# Fitting a two-helix minibinder to Vsr

A tryptophan sits on a loop of the DNA mismatch endonuclease Vsr from Peteryoungia ipomoeae, surrounded by other aromatic rings and a scattering of charged side chains. That surface is the target of an 82-residue minibinder.

The target, possibly one domain of the protein: MRANVHKDTKPELEVRSFLHKNGYRYRLHYSRLPGKPDIVFPSRKKLIDVRGCFWHDHRCARHSRLPKARSHFWTEKLRANSERDHRNEQLWVAAGWTFQIVWECELKDKKAELERSLIDFLKDNPA

The starting binder: DLEEDYEFFLDLYDTEVDYYEEIKEAFKKFLKNRNPDEYNEEDEEAELWYIYKLEQLEENIEFLEKVLEILEKEIKKEKKKQ

Here is the predicted structure of the unmutated complex.
Amino acid sequence: MRANVHKDTKPELEVRSFLHKNGYRYRLHYSRLPGKPDIVFPSRKKLIDVRGCFWHDHRCARHSRLPKARSHFWTEKLRANSERDHRNEQLWVAAGWTFQIVWECELKDKKAELERSLIDFLKDNPA
Amino acid sequence: DLEEDYEFFLDLYDTEVDYYEEIKEAFKKFLKNRNPDEYNEEDEEAELWYIYKLEQLEENIEFLEKVLEILEKEIKKEKKKQ
């Protein structure tokens, strides 16, 4: 009987597992930020937003191909998502937060580099 | 090409549905274990988070259902031409 196989492969869970193993204690279910990111460090005023490449219109090697049928339909959905992302990021910064975006492709293709950047991000606290 | 696009969106759809069901079950468990006599702001924040997340996932699933329906019709149309 398989248990939690799909849960163990999720990008958010990979990032959370890495952070936990390195002694970083994030908050779950933090609803006071627009977009309600899963990985929040309120005492540091830092957050990490894990994003799927399709939904957030990330141009990468794995997701450079977009469906061609009814392309204006996808373009409008992705443009609306991108506008929401930028608005949320502006609100985060205005409220004094710093953030890092983690793309799903980075976890697959650039995991060591990503992990190093996450540690640097969490150690770097210039505010 | 159309069939590759269909498989891409079907995989996304399956992933979003799995995540929706997981969050839905976690929310049911949260509500069952919540003590109504011990009100606190953290429980309210978690409830709002679950509701927001489920609504986001429902929106994505509805979008993908429309996508898959469109692609199914286009694939049928192309096969009839062949």

The tryptophan is target W55, and both binder helices touch it. In each round, a script alters the baseline, meaning the best design so far. All structures and binding effects here are computed and would need testing in the lab.

## Round 1: E22->S

With E22->S on helix 1, predicted binding is essentially unchanged. The glutamate forms a salt bridge with target K10, while serine makes no lasting contact. A new bridge between binder E4 and target R65 may offset the loss. The starting design remains the baseline.

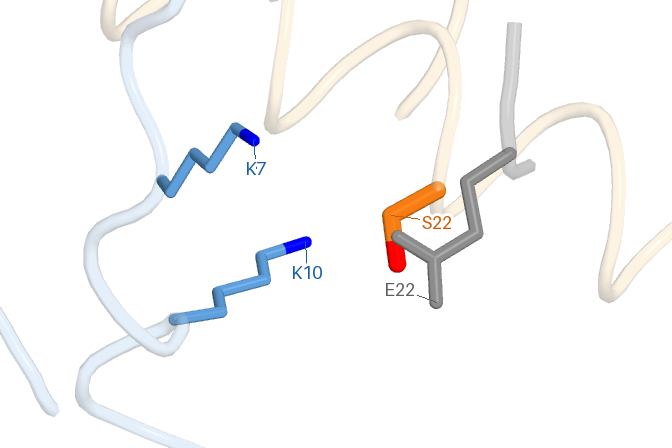
E22->S near target K7 and K10, with the old side chain gray, the new one orange and target residues blue. Each close-up shows one of several predicted models, with close polar atoms joined by dashes; only those that persist from model to model count as bonds in the text.

## Round 2: F63->V

F63->V on helix 2 is predicted to weaken binding. Phenylalanine nestles among target W55, F73, W74 and K77. Valine still meets the aromatics but misses K77, and binder K66 loses touch with F73. The smaller side chain probably underfills this hollow, and F63 stays.

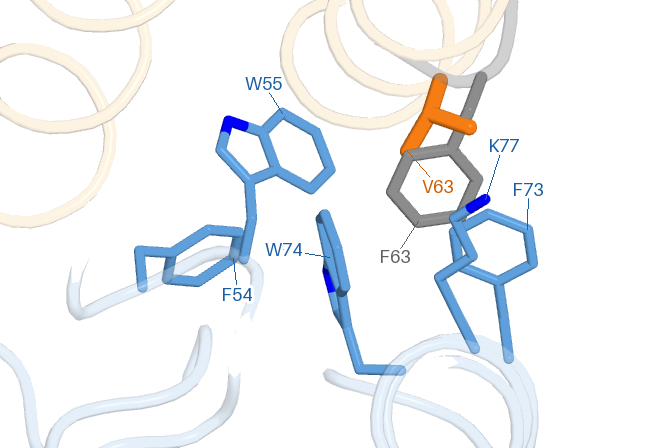
F63->V among target F54, W55, F73, W74 and K77.

## Round 3: K53->P, E59->Q, E74->N

Together, K53->P, E59->Q and E74->N are predicted to be severely damaging. In the baseline, these helix 2 residues graze target D38, pair with K77 and brush R70, respectively. The variant cannot be placed reliably, so its contacts are unknown. A helix-breaking proline is the natural suspect, though the round does not isolate it. None is kept.

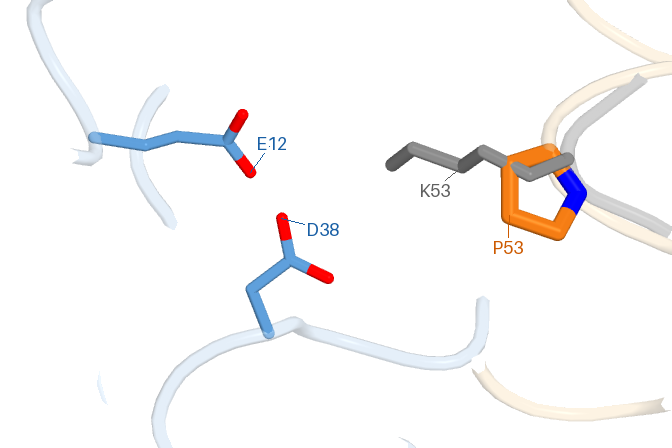
K53->P near target E12 and D38, with the variant laid onto the earlier pose.

## Round 4: N60->S

Predicted affinity decreases with N60->S on helix 2. Both asparagine and serine rest against target W55, so the contacts offer no clear explanation. N60 is retained.

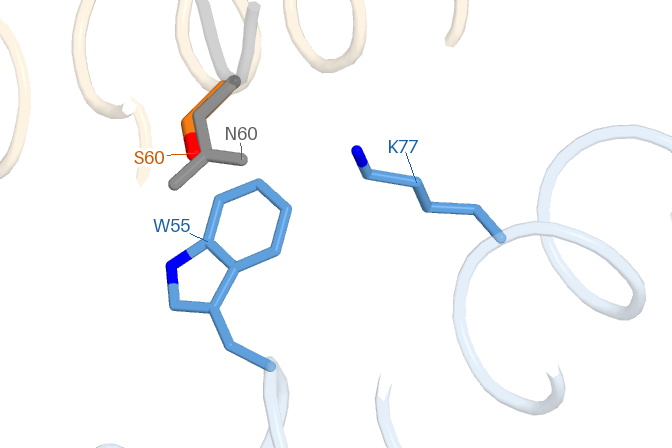
N60->S beside target W55 and K77.

## Round 5: D14->N, D18->S, A46->E

The combination of D14->N, D18->S and A46->E is predicted to boost binding greatly. Positions 14 and 18 on helix 1 make no persistent target contact before or after. On helix 2, A46 leans on target H29, whereas E46 forms a salt bridge with R16 and lies against L28.

Other contacts rearrange. Binder Y19 gives up its hydrogen bond to target E12 for one to E104 and settles against T9 and P11, while binder E45 lets go of R32. The R16 bridge is a plausible source of the gain, but the removal of two acidic side chains could also contribute. All three changes enter the baseline.

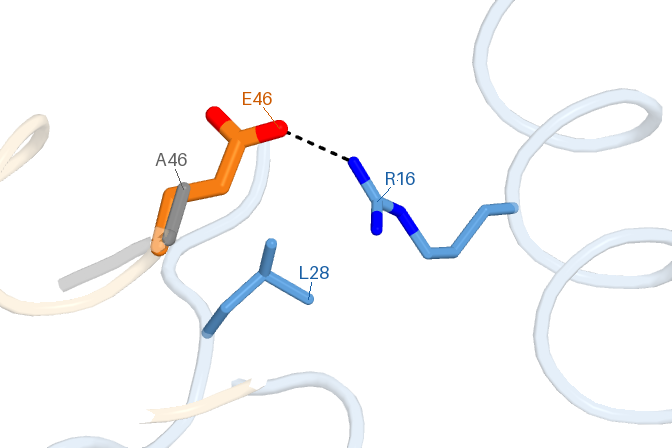
A46->E with target R16 and L28, the old binder laid onto the new pose.

## Round 6: E62->K

E62->K on helix 2 is predicted to be tolerated. Neither side chain engages the target, which likely explains why reversing the charge matters so little. The baseline keeps E62.

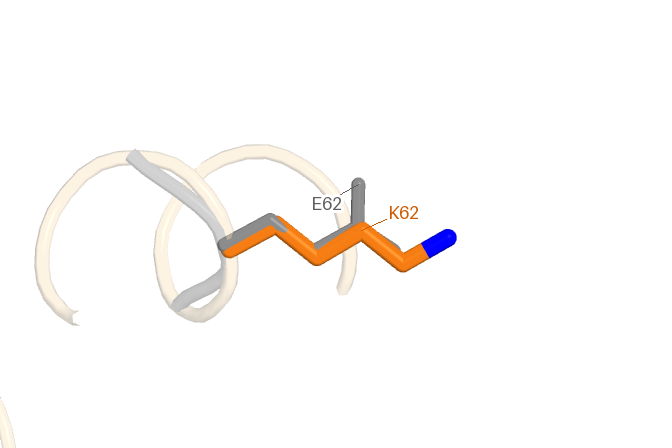
E62->K, with no target residue close enough to draw.

## Round 7: E22->S

On the current baseline, E22->S is predicted to strengthen binding. Here E22 touches target T9 and L13 and hydrogen-bonds to the K10 backbone. Serine keeps the T9 contact and the backbone bond. Meanwhile, binder A26 meets L13, Y19 rests against E104, and Y50 hydrogen-bonds to R16.

The same change was neutral in round 1, where it cost a salt bridge. With no bridge to lose now, the smaller residue may simply let its neighbors settle closer. S22 is carried forward.

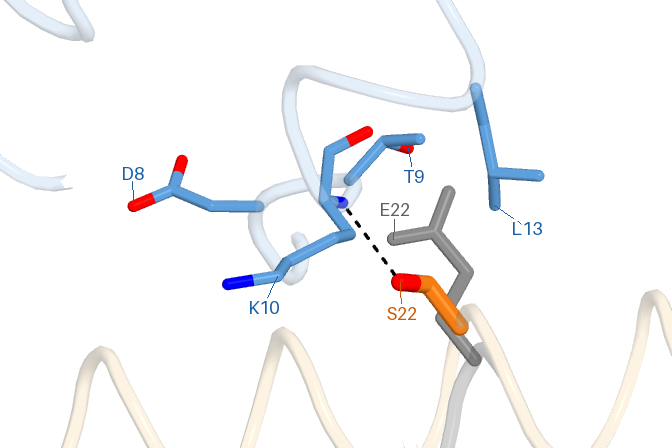
E22->S beside target D8, T9, K10 and L13.

## Round 8: L71->F

L71->F on helix 2 leaves predicted binding about the same. Leucine only skims target A69, and phenylalanine makes fuller contact. Binder E74 also meets target R70, while the bridge from binder E59 to K77 disappears. With no net benefit, L71 stays.

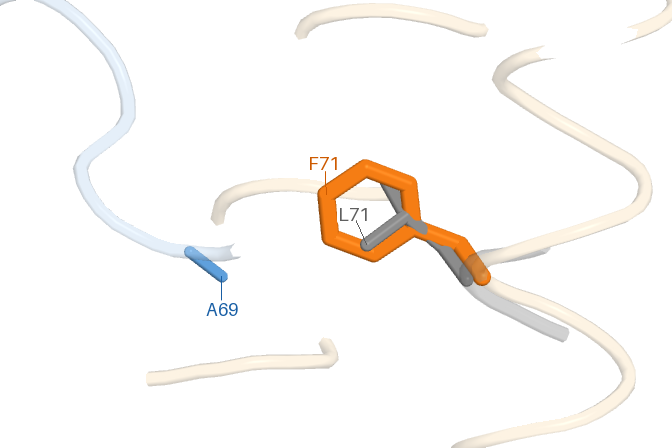
L71->F next to target A69.

## Round 9: E46->R

Predicted affinity decreases sharply with E46->R. The glutamate's bridge to target R16 and contact with L28 give way to an arginine that lies along H29 and hydrogen-bonds to it. Binder E41 also loses its bridge to R27. A positive side chain seems poorly suited to this arginine-bearing patch, so E46 remains.

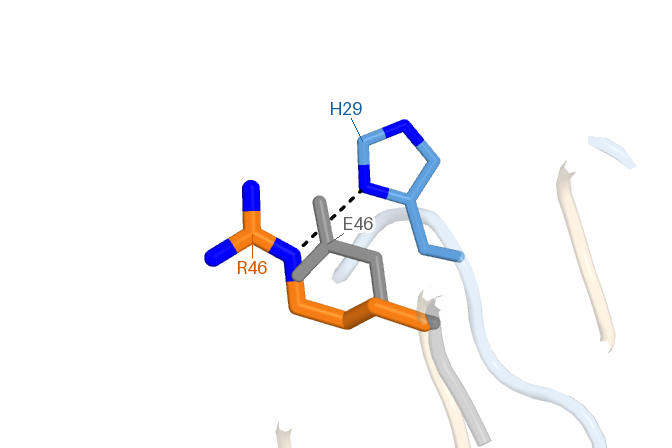
E46->R near target H29, the old binder laid onto the new pose.

## Round 10: N60->F

N60->F is predicted to diminish binding substantially. The ring touches target F54 as well as W55, but the binder shifts. Despite new contacts elsewhere, binder D5 loses its hydrogen bonds to the backbone of K68 and A69. A rigid ring may not fit here without displacing the binder. The change is dropped.

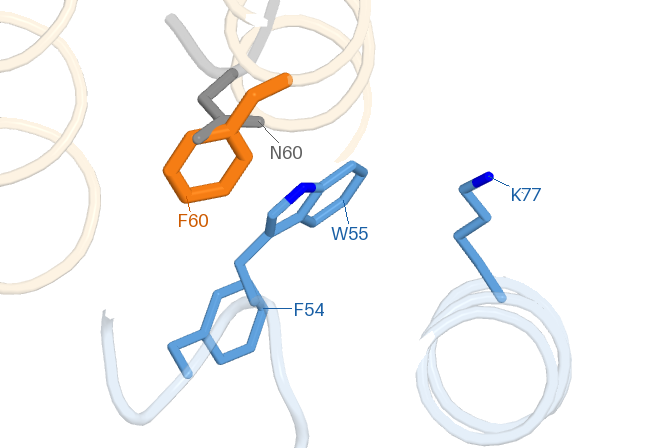
N60->F among target F54, W55 and K77.

## Round 11: Y19->K, E42->R, Y50->Q

With Y19->K, E42->R and Y50->Q, predicted binding is greatly reduced. Y19 covers target D8 through P11 and hydrogen-bonds to E104 and K108, while lysine touches only T9. Position 42 goes from resting on target R27 to placing a like charge near it, though it bonds to the backbone of L28 and H29. Q50 loses the tyrosine's hydrogen bond to R16.

The binder also shifts. Any of these changes could be responsible, and all are discarded.

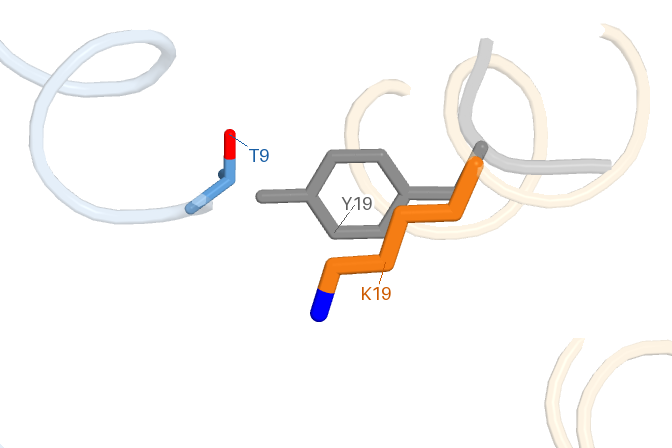
Y19->K near target T9, the old binder laid onto the new pose.

## Round 12: L71->K

L71->K is predicted to have little effect on binding. The faint contact with target A69 vanishes, as does binder D5's hold on K68 and A69. Position 71 appears undemanding, and losing those D5 contacts need not be costly, so they may not explain round 10. The baseline stands.

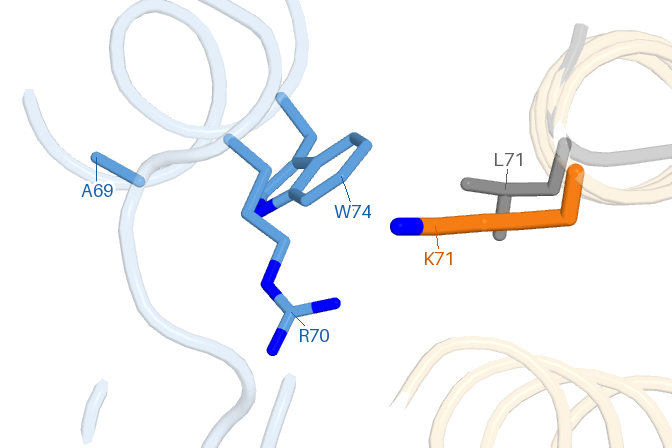
L71->K near target A69, R70 and W74.

## Round 13: E16->P

E16->P on helix 1 is predicted to weaken binding severely. Glutamate lies against target W55 and hydrogen-bonds to it, and proline does neither. Binder F8 also loses H63, and W49 loses its bond to D38. Proline probably distorts the helix in addition to removing a contact. E16 stays.

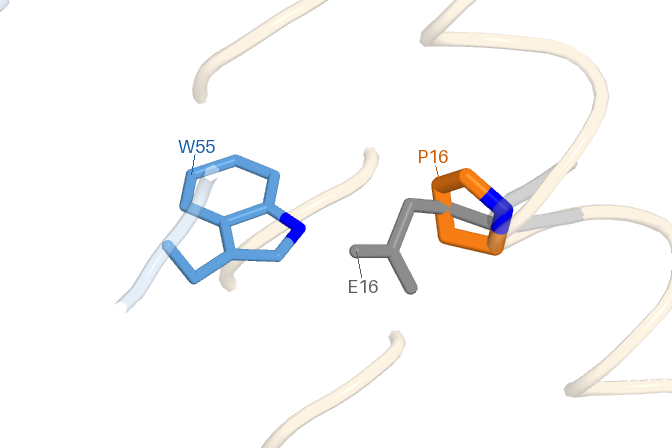
E16->P beside target W55.

## Round 14: E59->R

Predicted binding is largely unchanged by E59->R. The salt bridge with target K77 goes, and arginine finds no replacement partner. The bridge seems to be worth little, as is common for ion pairs exposed to water. The change is not adopted.

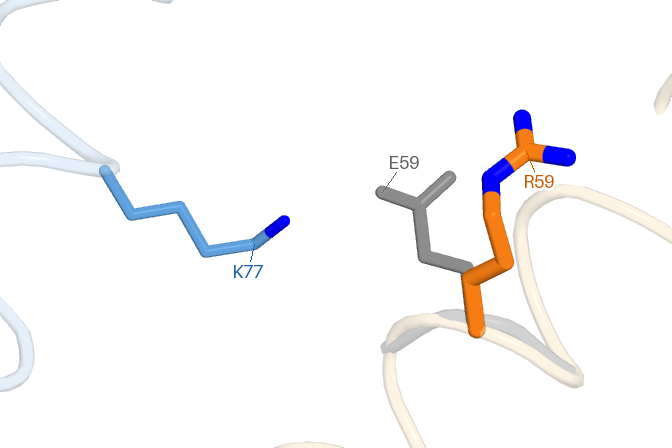
E59->R near target K77.

## Round 15: L57->R

L57->R on helix 2 is predicted to diminish binding. Leucine only grazes target K10, while arginine presses against it and brings the positive charges together. Repulsion is the likely cost, and L57 is kept.

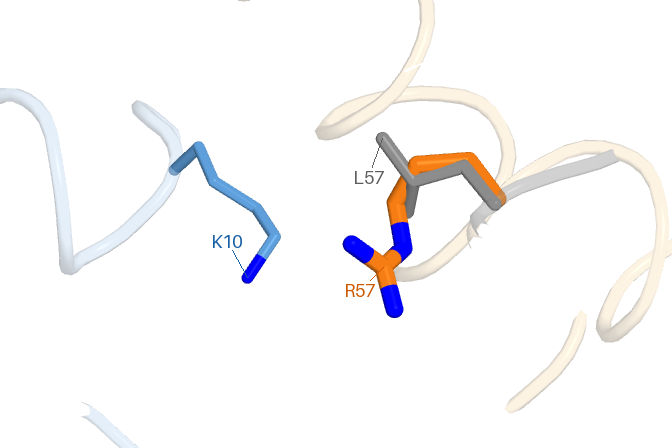
L57->R beside target K10.

## Round 16: F63->L, L64->M, V67->I

F63->L, L64->M and V67->I on helix 2 are predicted to be tolerated as a group. L63 keeps all of phenylalanine's partners, including the target K77 that valine missed. M64 adds W74 to its W55 contact, and position 67 moves from F73 to W74. Binder F8 and F9 lose some contacts.

The aromatic patch seems to accept different hydrophobic shapes if they have enough bulk. The baseline holds.

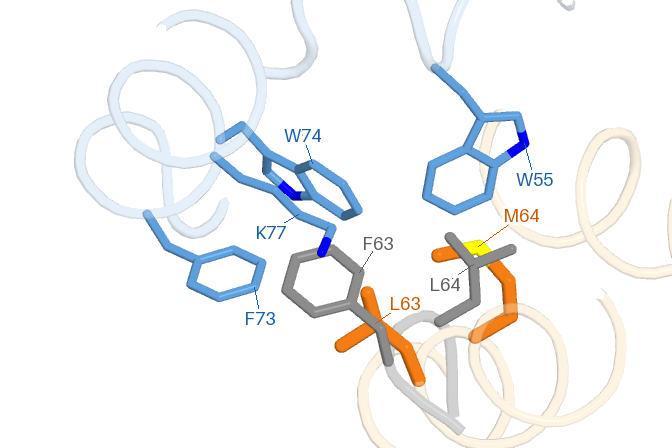
F63->L and L64->M among target W55, F73, W74 and K77.

## Round 17: D5->E, F8->W, N60->R

Predicted affinity stays about level with D5->E, F8->W and N60->R. On helix 1, E5 preserves the backbone hydrogen bonds to target K68 and A69, and W8 touches F54, H63 and P67 just as phenylalanine does. R60 remains against W55 but puts a positive charge near K10.

Flexible arginine may fit where phenylalanine did not, or the other changes may mask a cost. None is carried forward.

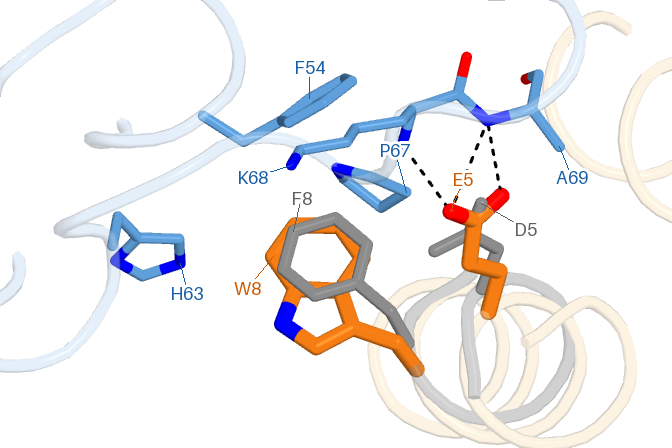
D5->E and F8->W with target F54, H63, P67, K68 and A69.

## Round 18: E59->L

E59->L is predicted to be neutral for binding. Leucine cannot pair with target K77 and makes no stable contact of its own. As in round 14, the bridge looks dispensable. The baseline is unaltered.

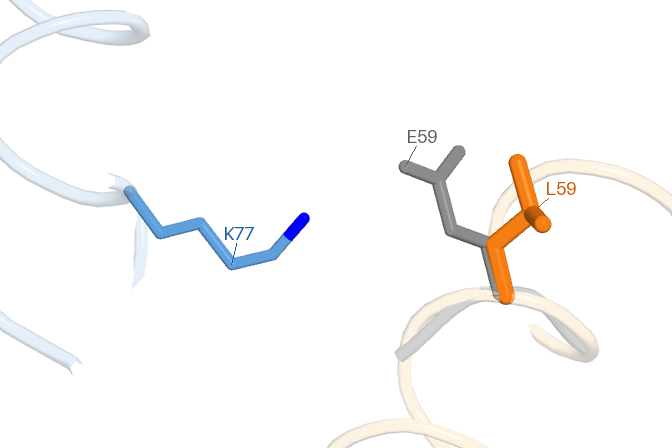
E59->L near target K77.

## Round 19: E45->Y, E46->Q, L48->N

Predicted binding is reduced by E45->Y, E46->Q and L48->N on helix 2. Y45 rests on target R27 without the glutamate's salt bridge, and binder E41 loses its R27 bridge too. Q46 still touches L28 but offers R16 a neutral hydrogen bond in place of an ion pair. N48 retains only a trace of leucine's contact with H29.

Lost charge pairing is a reasonable explanation, though the effects cannot be separated. The set is discarded.

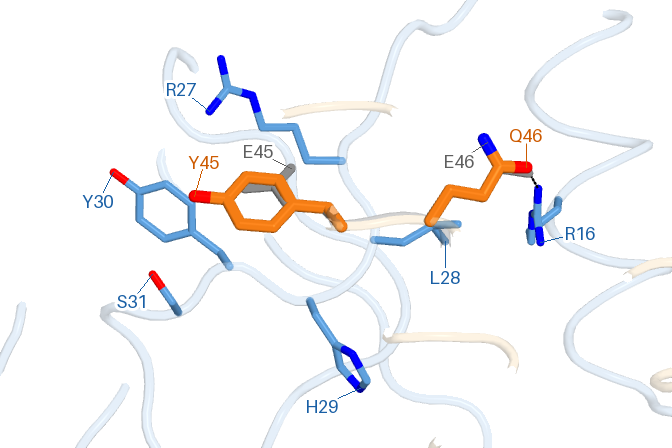
E45->Y and E46->Q with target R16, R27, L28, H29, Y30 and S31.

## What Vsr wants from a binder

The best design comes from round 7 and carries D14->N, D18->S, E22->S and A46->E. Its interface is modelled with confidence, and its predicted binding is greatly improved over the start.

The final binder: DLEEDYEFFLDLYNTEVSYYESIKEAFKKFLKNRNPDEYNEEDEEEELWYIYKLEQLEENIEFLEKVLEILEKEIKKEKKKQ

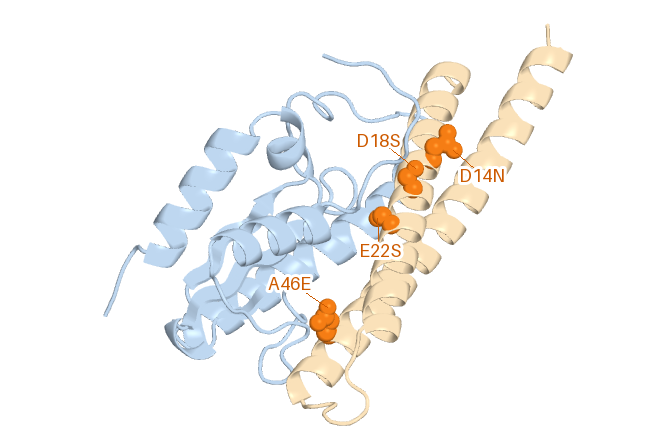
The final complex, with the target pale blue, the binder pale orange and side chains that differ from the start as orange spheres.

The predictions favor hydrophobic cover for the target's F54, W55, F73 and W74, supplied by binder F8, F9, L12, F63, L64 and V67. Position 63 appears to need more bulk than valine offers. Beside target W55, they favor keeping binder E16 and N60.

Near target R16 and R27, they favor acidic side chains, most clearly glutamate at binder position 46, with E41 and E45 alongside. Along target D8 to L13, the preferred arrangement has a broad, hydrogen-bonding tyrosine at binder position 19 and a small serine at 22. Binder W49 and K53 also engage target E12 and D38, though neither was tested alone.

Binder positions 59, 62 and 71 look permissive. The predictions argue against proline within the helices, serine or phenylalanine at 60, and arginine at 46 or 57, where the target already presents a positive charge.